The target is an antitoxin Xre/MbcA/ParS-like toxin-binding domain-containing protein from Paracoccaceae, or possibly one domain of it. Its site comprises helical surfaces and adjoining loops, and the binder is an antibody Fv. All structures and binding outcomes described here are computed rather than measured.

Target sequence: MDQLIAEIEVYTAARGISPQNLLRKVINAPWGQWQKWKDGTSSPTMIIADKLRDFMVANPAVETPEDAT

Starting design: VH: EVQLVESGAEVKKPGASVKVSCKASGYTFTDYGIHWVRQAPGQRLEWMGWIVPYNGVTKYSQKFQDRVTITRDTSASTAYMELSSLRSEDTAIYYCARDEDDKDSDDNDLDRYTIYYWGQGTLVTVSS VL: QSALTQPASVSGSPGQSITISCTGTSSLMGKRYPISWFQQHPGKAPKLMLYDVSKRPSGVSSRFSGSKSGNTASLTISGLQAEDEADYYCSSSRRMVGSVFGGGTKLTVL

Predicted complex (target, then binder):
């Protein structure tokens, strides 16, 4: 759980989106889902965790365009 | 109901800075991006930048990147835009706005967004 | 110089249809760039009328429709009414580009 949370936080920071936005786009999560995972009041299934990791691997964060634009 | 309430009008001298606040309510502040858009009298809308309130990551328009700083205070559900080295051409209404994801899209394109909800605007007048 | 070009003004009579164009480069008008349209009455904040070219947010009349062909997006208002008199802005948005707004179009209802 804590490892998946950290992976999502690093990935979404690099993509310029919120963790909740990632969850909504990839798994159609209800609003508030991310906070429930952070609070420990719910957790993802193994299938959901794998789906999120597979998505992040298949869609690597692009380099920040800070100096490229 | 989503609301964005901006701070009151400001009058500044050339060379000063201004900091406009945008207090959000009716949703989880850290879940959505906040944008700043300005409009000089009789002119078009002009995008200045966005912030991701969850982690503070920002993107600035190249026009403003040397003078604009966008920040937030998550405990107050408030975003801020500070513009430095003001000149008369900076006289404008400054809007904060919240984006939204496109739930009707069939793809998982994370880079899509729509500016959806707008604050009431803050008039900043520089000199004269 | 706006990267999205709109006519400065359009006019129409009540009950008619009008179309406002928004033209940009392929780098701003590609299929991965959602196009939005905003209505702005004097002294008011912009209001979203269309997003992703042709989709209407809840509460927006079906008189407002949108399309895109090549590098030109279009907003069409049918059954023109007095309250449609406003400024209209198109925009192209992408996370790592930001938002680009058109120069705006003043719609006058005669």
């Amino acid at each position: 759980m804590d490892q998946l949370i950290a992976e999502i936080e690093v990935y979404t920071a690099a993509r310029g989106i919120s963790p909740q936005n990632l969850l909504r786009k990839v798994i159609n999560a209800p609003w508030g889902q991310w906070q429930k995972w952070k609070d420990g009041t719910s957790s993802p299934t193994m299938i959901i965790a794998d789906k999120l990791r597979d998505f992040m691997v298949a869609n690597p964060a692009v380099e920040t365009p800070e100096d490229a634009t | 109901e989503v609301q964005l309430v901006e701070s009151g009008a400001e009058v500044k001298k050339p060379g000063a800075s201004v900091k406009v606040s945008c207090k959000a309510s009716g949703y989880t502040f850290t879940d959505y991006g906040i944008h700043w858009v300005r409009q000089a009298p009789g002119q078009r809308l002009e995008w200045m930048g966005w912030i991701v309130p969850y982690n503070g990551v920002t993107k600035y328009s190249q026009k403003f990147q040397d003078r604009v700083t966008i920040t937030r205070d998550t405990s107050a559900s408030t975003a801020y835009m500070e513009l430095s080295s003001l000149r008369s051409e900076d006289t404008a209404i400054y809007y904060c706005a919240r984006d939204e994801d496109d739930k009707d899209s069939d793809d998982n394109d994370l880079d899509r967004y729509t500016i959806y909800y707008w604050g009431q605007g803050t008039l900043v007048t520089v000199s004269s | 110089q706006s990267a999205l070009t709109q006519p400065a003004s359009v006019s129409g009579s009540p009950g008619q249809s009008i179309t406002i164009s928004c033209t940009g480069t392929s780098s701003l008008m590609g299929k991965r760039y959602p196009i939005s349209w905003f209505q702005q009455h004097p002294g008011k904040a912009p209001k979203l009328m269309l997003y992703d070219v042709s989709k209407r947010p809840s509460g927006v009349s079906s008189r407002f429709s949108g399309s895109k062909s090549g590098n030109t997006a279009s907003l069409t208002i049918s059954g023109l009414q007095a309250e449609d008199e406003a400024d209209y802005y198109c925009s192209s948005s992408r996370r790592m580009v930001g938002s680009v707004f058109g120069g705006g179009t003043k719609l006058t209802v005669l």

Numbering is sequential along each chain. Binder residues are marked heavy or light, and unmarked residues belong to the target. Initially, heavy CDR-H1 meets Ser18, Gln20 and Trp31, CDR-H2 reaches from Gly16 to Glu9 and Trp34, and CDR-H3 covers Arg15, Arg24, Lys25 and Phe55. Each variant is compared with the reference, the best design up to that point.

## Variant 1

Heavy Asp31Leu + Asp101Gly + Asp111Glu is predicted to impair binding. Heavy Leu31 still touches Gln20 and Trp31 but loses a backbone hydrogen bond to Ser18. The other changes remove salt bridges to Arg24 and Arg15, plausibly costing charge complementarity.

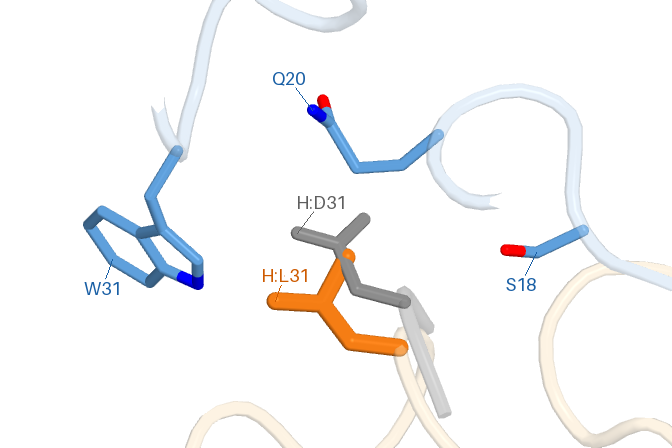
Heavy Asp31Leu beside Ser18, Gln20 and Trp31, with the old side chain gray, the new one orange and target residues blue. Here and below, any dashes link polar atoms that lie close in one sampled model; the discussion ignores those that don't recur across predictions.

## Variant 2

Heavy Val52Thr + Leu110Ile appears to leave predicted binding about unchanged. In CDR-H2, heavy Thr52 gains a hydrogen bond to the Gly16 backbone and releases Ser18. In CDR-H3, heavy Ile110 keeps most of the leucine's packing but loses Tyr11 and Arg15. Gains and losses may cancel, and the reference stays.

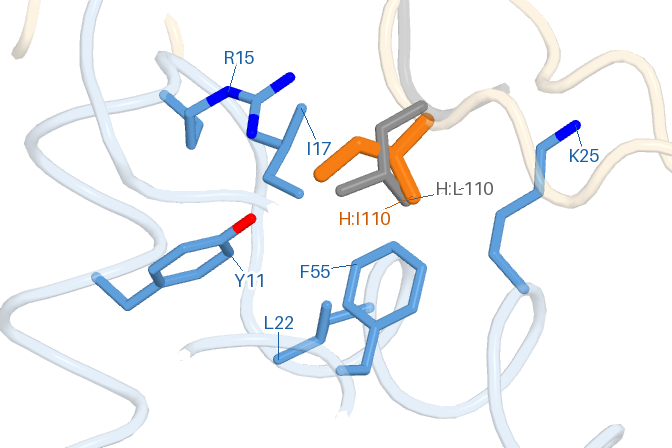
Heavy Leu110Ile with Tyr11, Arg15, Ile17, Leu22, Lys25 and Phe55.

## Variant 3

The complex with heavy Asp31Glu + Tyr54His + Lys103Arg is modelled as looser than the reference. Heavy Glu31 adds a backbone bond to Asn21, but the shorter heavy His54 loses the tyrosine's hydrogen bonds to Trp34 and Lys38, keeping that to Glu9. Heavy Arg103 still places positive charge near Arg24.

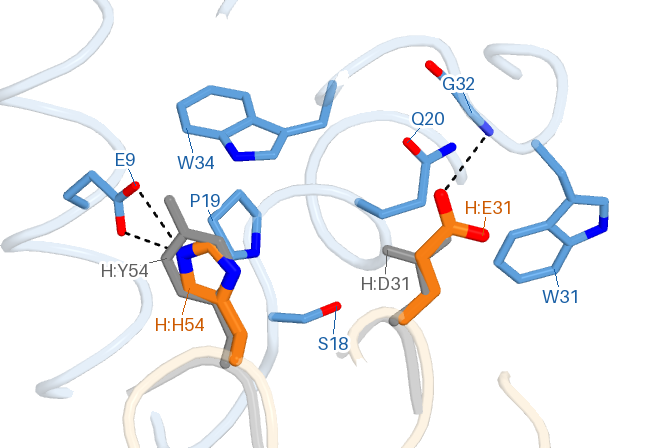
Heavy Tyr54His and Asp31Glu with Glu9, Ser18, Pro19, Trp31 and Trp34.

## Variant 4

Heavy Asp31Glu + Asn55Asp likely binds more weakly, by prediction. Heavy Glu31 again bonds to Asn21 through the backbone, while heavy Asp55 nearly loses the asparagine's contact with Ala13. A carboxylate may be poorly suited to this small nonpolar neighbor.

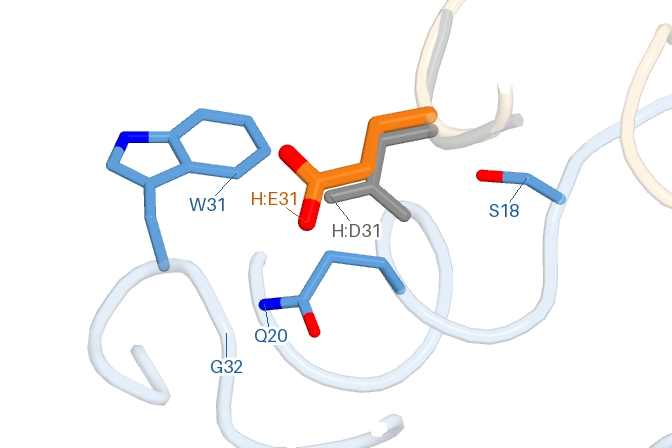
Heavy Asp31Glu with Ser18, Gln20, Trp31 and Gly32.

## Variant 5

Computed binding is impaired in the heavy Asp31Glu + Val57Ile + Asp101Glu variant. Heavy Glu101 preserves the Arg24 salt bridge but leaves Lys25, and heavy Ile57 only grazes Ala13. Heavy Glu31 gains Asn21 while losing Ser18 and Trp31. Lengthening these side chains seems to disturb their fit, and the starting design remains the reference.

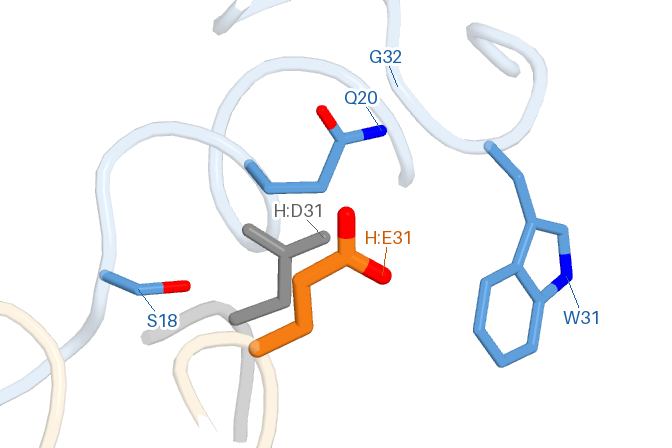
Heavy Asp31Glu near Ser18, Gln20 and Trp31.

## Variant 6

Heavy Tyr32Phe + Asn108Leu + Asp109Ser appears to improve predicted binding. Heavy Phe32 lies against Trp31 as the tyrosine did, heavy Leu108 has less contact with Phe55 than the asparagine, and heavy position 109 stays marginal to Lys25. The contacts do not explain the gain. All three changes are carried forward.

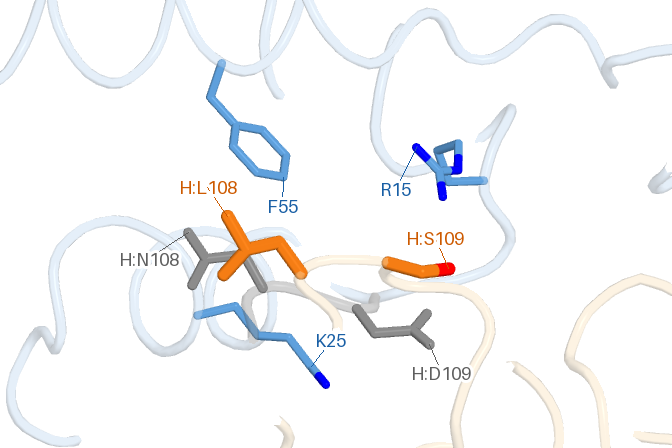
Heavy Asn108Leu and Asp109Ser with Arg15, Lys25 and Phe55.

## Variant 7

The complex with heavy Val52Asn + light Pro34Ser is predicted to be tighter than the reference. Heavy Asn52 trades packing on Gly16 and Ile17 for a hydrogen bond to the Ile17 backbone, a natural partner for an amide. Light position 34, in CDR-L1, makes no lasting contact either way, but could influence loop shape. Light Met96 also gains Gly16. Neither change is isolated, and both enter the reference.

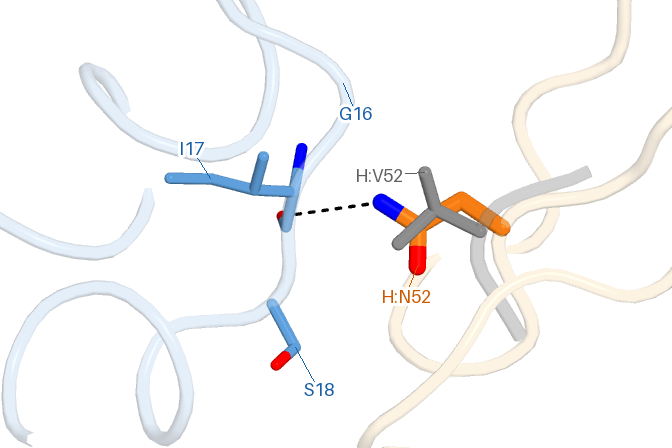
Heavy Val52Asn beside Gly16, Ile17 and Ser18.

## Variant 8

Heavy Tyr54Asp + light Lys31Arg is expected to bind far more weakly. No reliable complex is obtained, so new contacts cannot be read. Heavy Tyr54 bonds to Glu9 and Trp34 and rests on Pro19, whereas aspartate would remove the ring and bring negative charge toward Glu9. The original light Lys31 only brushes Thr69.

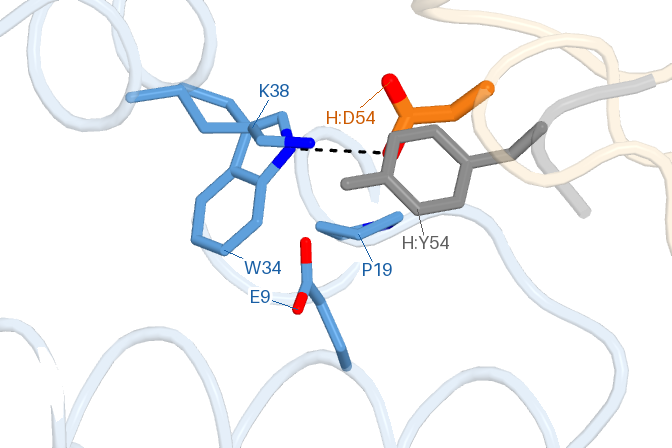
Heavy Tyr54Asp with Glu9, Pro19, Trp34 and Lys38.

## Variant 9

Predicted binding is greatly impaired in the heavy Asp107Gly + light Arg95Tyr variant. Glycine gives up the salt bridge and backbone bond that heavy Asp107 makes with Arg15, and may make CDR-H3 more flexible. In CDR-L3, light Tyr95 keeps the arginine's Ile17 contact and adds Gly16, without rescuing the variant.

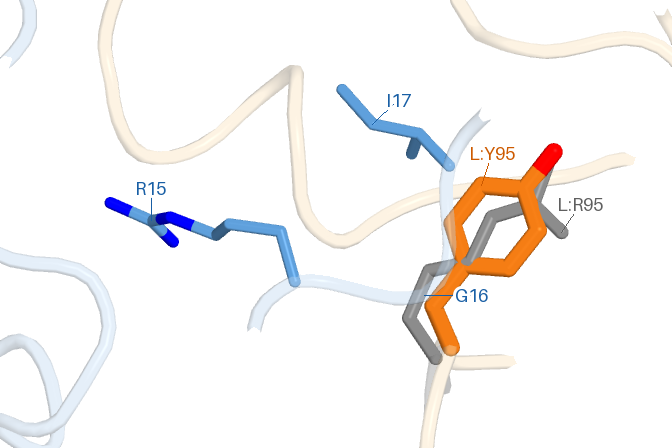
Light Arg95Tyr with Arg15, Gly16 and Ile17.

## Variant 10

Heavy Asp101Tyr + Lys103Phe appears to improve binding in the model. The pose shifts, and heavy Tyr101 replaces a hydrogen bond to Asn21 with packing on Ile17 and Asn21. Heavy Lys103 only skimmed Lys25, whereas heavy Phe103 meets Asn21, Arg24, Lys25 and Trp31 and forms a backbone bond to Lys25. Aromatic rings can cover the aliphatic stems of basic residues without charge repulsion, which probably helps here. The pair joins the reference.

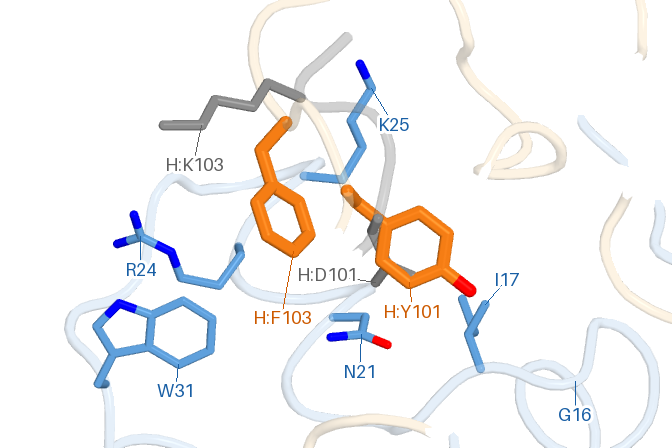
Heavy Asp101Tyr and Lys103Phe with Ile17, Asn21, Arg24, Lys25 and Trp31.

## Variant 11

The complex with heavy Tyr54Leu + light Arg95Ala is computed to be far looser than the reference. Its geometry is too uncertain to assign contacts. Leucine cannot supply the tyrosine's hydrogen bonds to Glu9 and Trp34, and alanine removes most of the side chain that lay against Gly16.

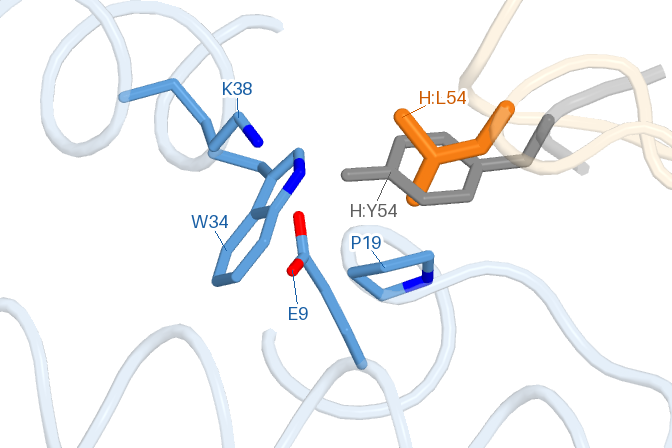
Heavy Tyr54Leu with Glu9, Pro19, Trp34 and Lys38.

## Variant 12

Heavy Asp104Tyr + Leu108Glu is predicted to be roughly on par with the reference. Heavy position 104 goes from slight contact with Lys25 to a hydrogen bond with Arg24, while heavy Glu108 abandons the leucine's packing on Phe55. These effects may offset each other, and neither change is kept.

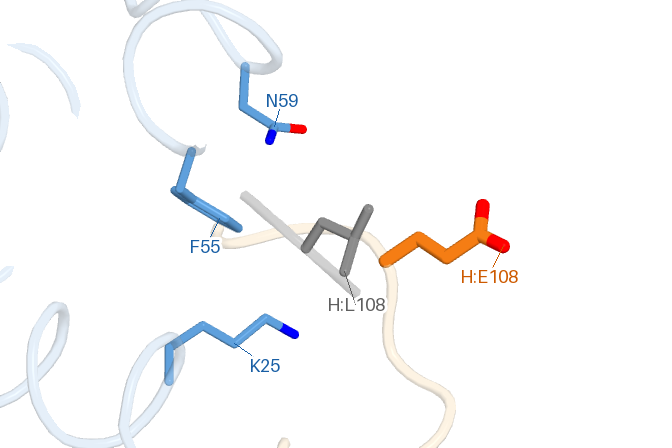
Heavy Leu108Glu with Lys25, Phe55 and Asn59.

## Variant 13

Modelled binding is greatly impaired in the heavy Tyr101Arg + light Arg94Tyr variant. Heavy Arg101 retains little of the ring's packing on Ile17 and Asn21, and adds positive charge near a basic surface. Light Tyr94 hydrogen-bonds to Glu63, where the arginine had no stable partner, but this evidently does not compensate.

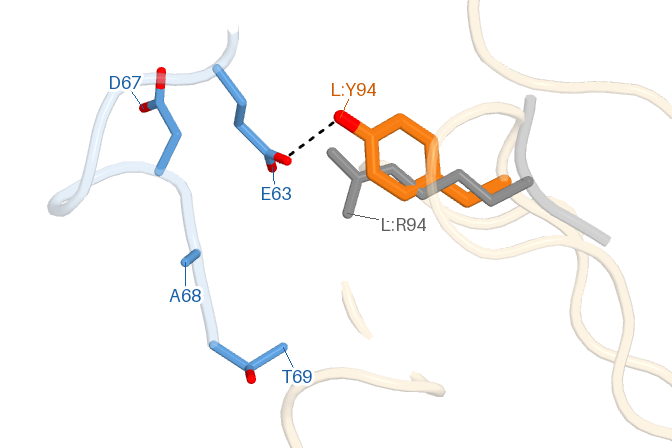
Light Arg94Tyr with Glu63, Asp67, Ala68 and Thr69.

## Variant 14

Heavy Thr30Lys + Tyr54Met + Leu108Arg appears to impair predicted binding. Heavy Met54 keeps Pro19 but loses Glu9 and Trp34, suggesting that nonpolar bulk is insufficient there. Heavy Arg108 leaves Phe55 for faint contact with Arg15 and Asn59, while heavy position 30 remains peripheral to Ser18.

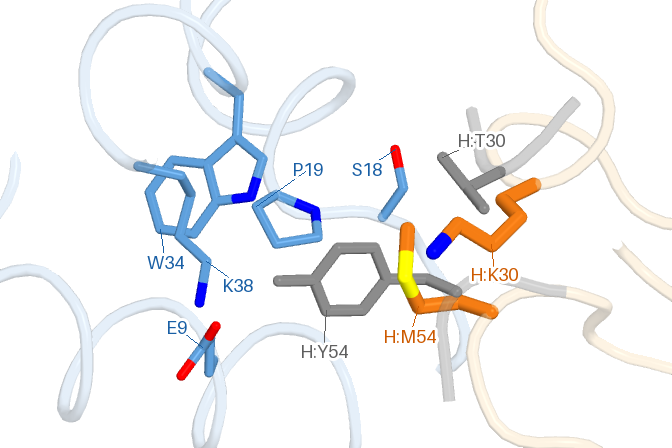
Heavy Tyr54Met and Thr30Lys with Glu9, Ser18, Pro19 and Trp34.

## Variant 15

The complex with heavy Tyr54Phe + light Arg95Thr is predicted to be far looser than the reference. Lacking the hydroxyl, heavy Phe54 still rests on Glu9 and Pro19 but loses both hydrogen bonds. Light Thr95 keeps the Gly16 contact. The pose shifts and heavy Asn52 releases Ile17, so the damage cannot be assigned to the hydroxyl alone.

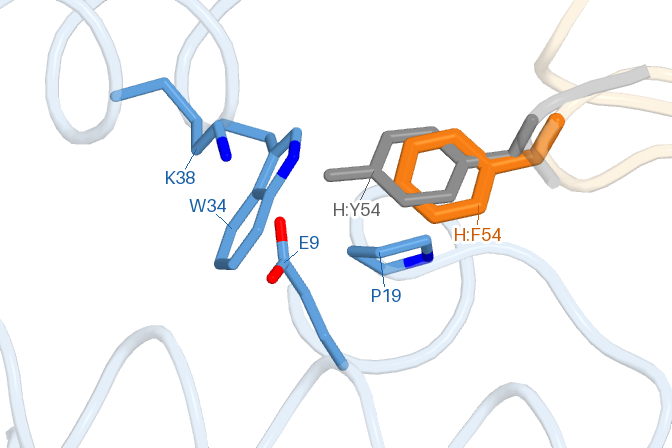
Heavy Tyr54Phe with Glu9, Pro19, Trp34 and Lys38.

## Variant 16

Heavy Asp111Ala + light Arg94Leu + light Arg95Tyr is expected to bind much more weakly. No dependable pose emerges. Of the original residues, heavy Asp111 grazes Arg15, light Arg94 has no consistent partner and light Arg95 touches Gly16. These modest contacts do not explain so large a loss.

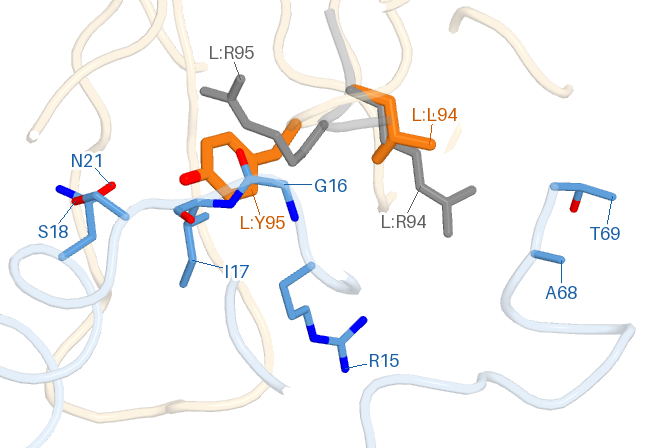
Light Arg95Tyr and Arg94Leu laid onto the earlier design's pose, with Arg15, Gly16, Ile17, Asn21 and Thr69.

## Variant 17

Predicted binding is greatly impaired in the heavy Leu110Val + light Arg95Lys variant. The shorter heavy Val110 leaves Ile17, Asn21 and Lys25 for Phe55, which heavy Leu108 no longer meets. Light Lys95 keeps Gly16, bonds to its backbone and adds Ile17. Preserving the positive charge is therefore not enough in this combination.

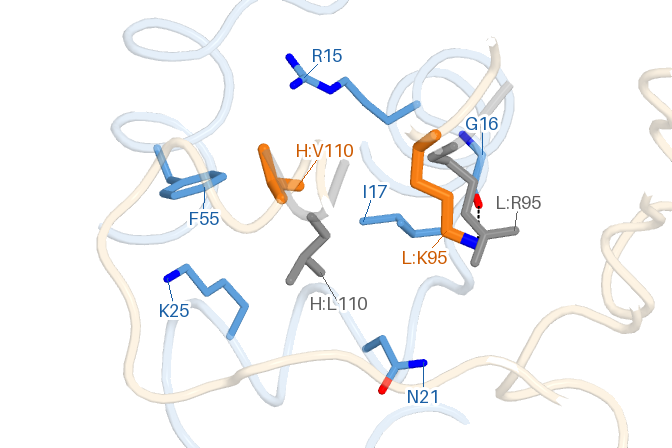
Heavy Leu110Val and light Arg95Lys with Gly16, Ile17, Asn21, Lys25 and Phe55.

## Overall result

The best design is variant 10, which carries heavy Tyr32Phe + Val52Asn + Asp101Tyr + Lys103Phe + Asn108Leu + Asp109Ser + light Pro34Ser. It is predicted to bind far better than the starting design, with a confidently modelled interface.

Final design: VH: EVQLVESGAEVKKPGASVKVSCKASGYTFTDFGIHWVRQAPGQRLEWMGWINPYNGVTKYSQKFQDRVTITRDTSASTAYMELSSLRSEDTAIYYCARDEYDFDSDDLSLDRYTIYYWGQGTLVTVSS VL: QSALTQPASVSGSPGQSITISCTGTSSLMGKRYSISWFQQHPGKAPKLMLYDVSKRPSGVSSRFSGSKSGNTASLTISGLQAEDEADYYCSSSRRMVGSVFGGGTKLTVL

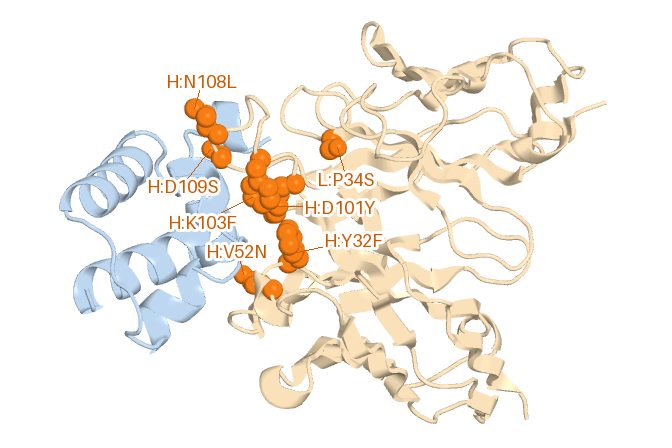
The final complex, with the target pale blue, the binder pale orange and side chains that differ from the start as orange spheres.

The predictions favor tyrosine at heavy 54, where the ring rests on Pro19 and the residue bonds to Glu9 and Trp34. They also favor aromatic side chains at heavy 101 and 103 over Ile17, Asn21, Arg24, Lys25 and Trp31. Around these, the preferred design uses asparagine at heavy 52 for the Ile17 backbone, aspartate at heavy 31 beside Ser18, phenylalanine at heavy 32 against Trp31, and leucine at heavy 110. Heavy 108 is more tolerant, with leucine meeting Phe55 but a glutamate-bearing variant faring similarly.

Every variant replacing heavy Asp31 or Tyr54 is predicted to be worse, and every one replacing light Arg95 far worse, although the latter's contacts do not show why. The predictions also argue against removing the acid at heavy 107, shortening heavy 110 or placing arginine at heavy 101. Since every change is tested alongside others, these preferences remain inferences from combinations.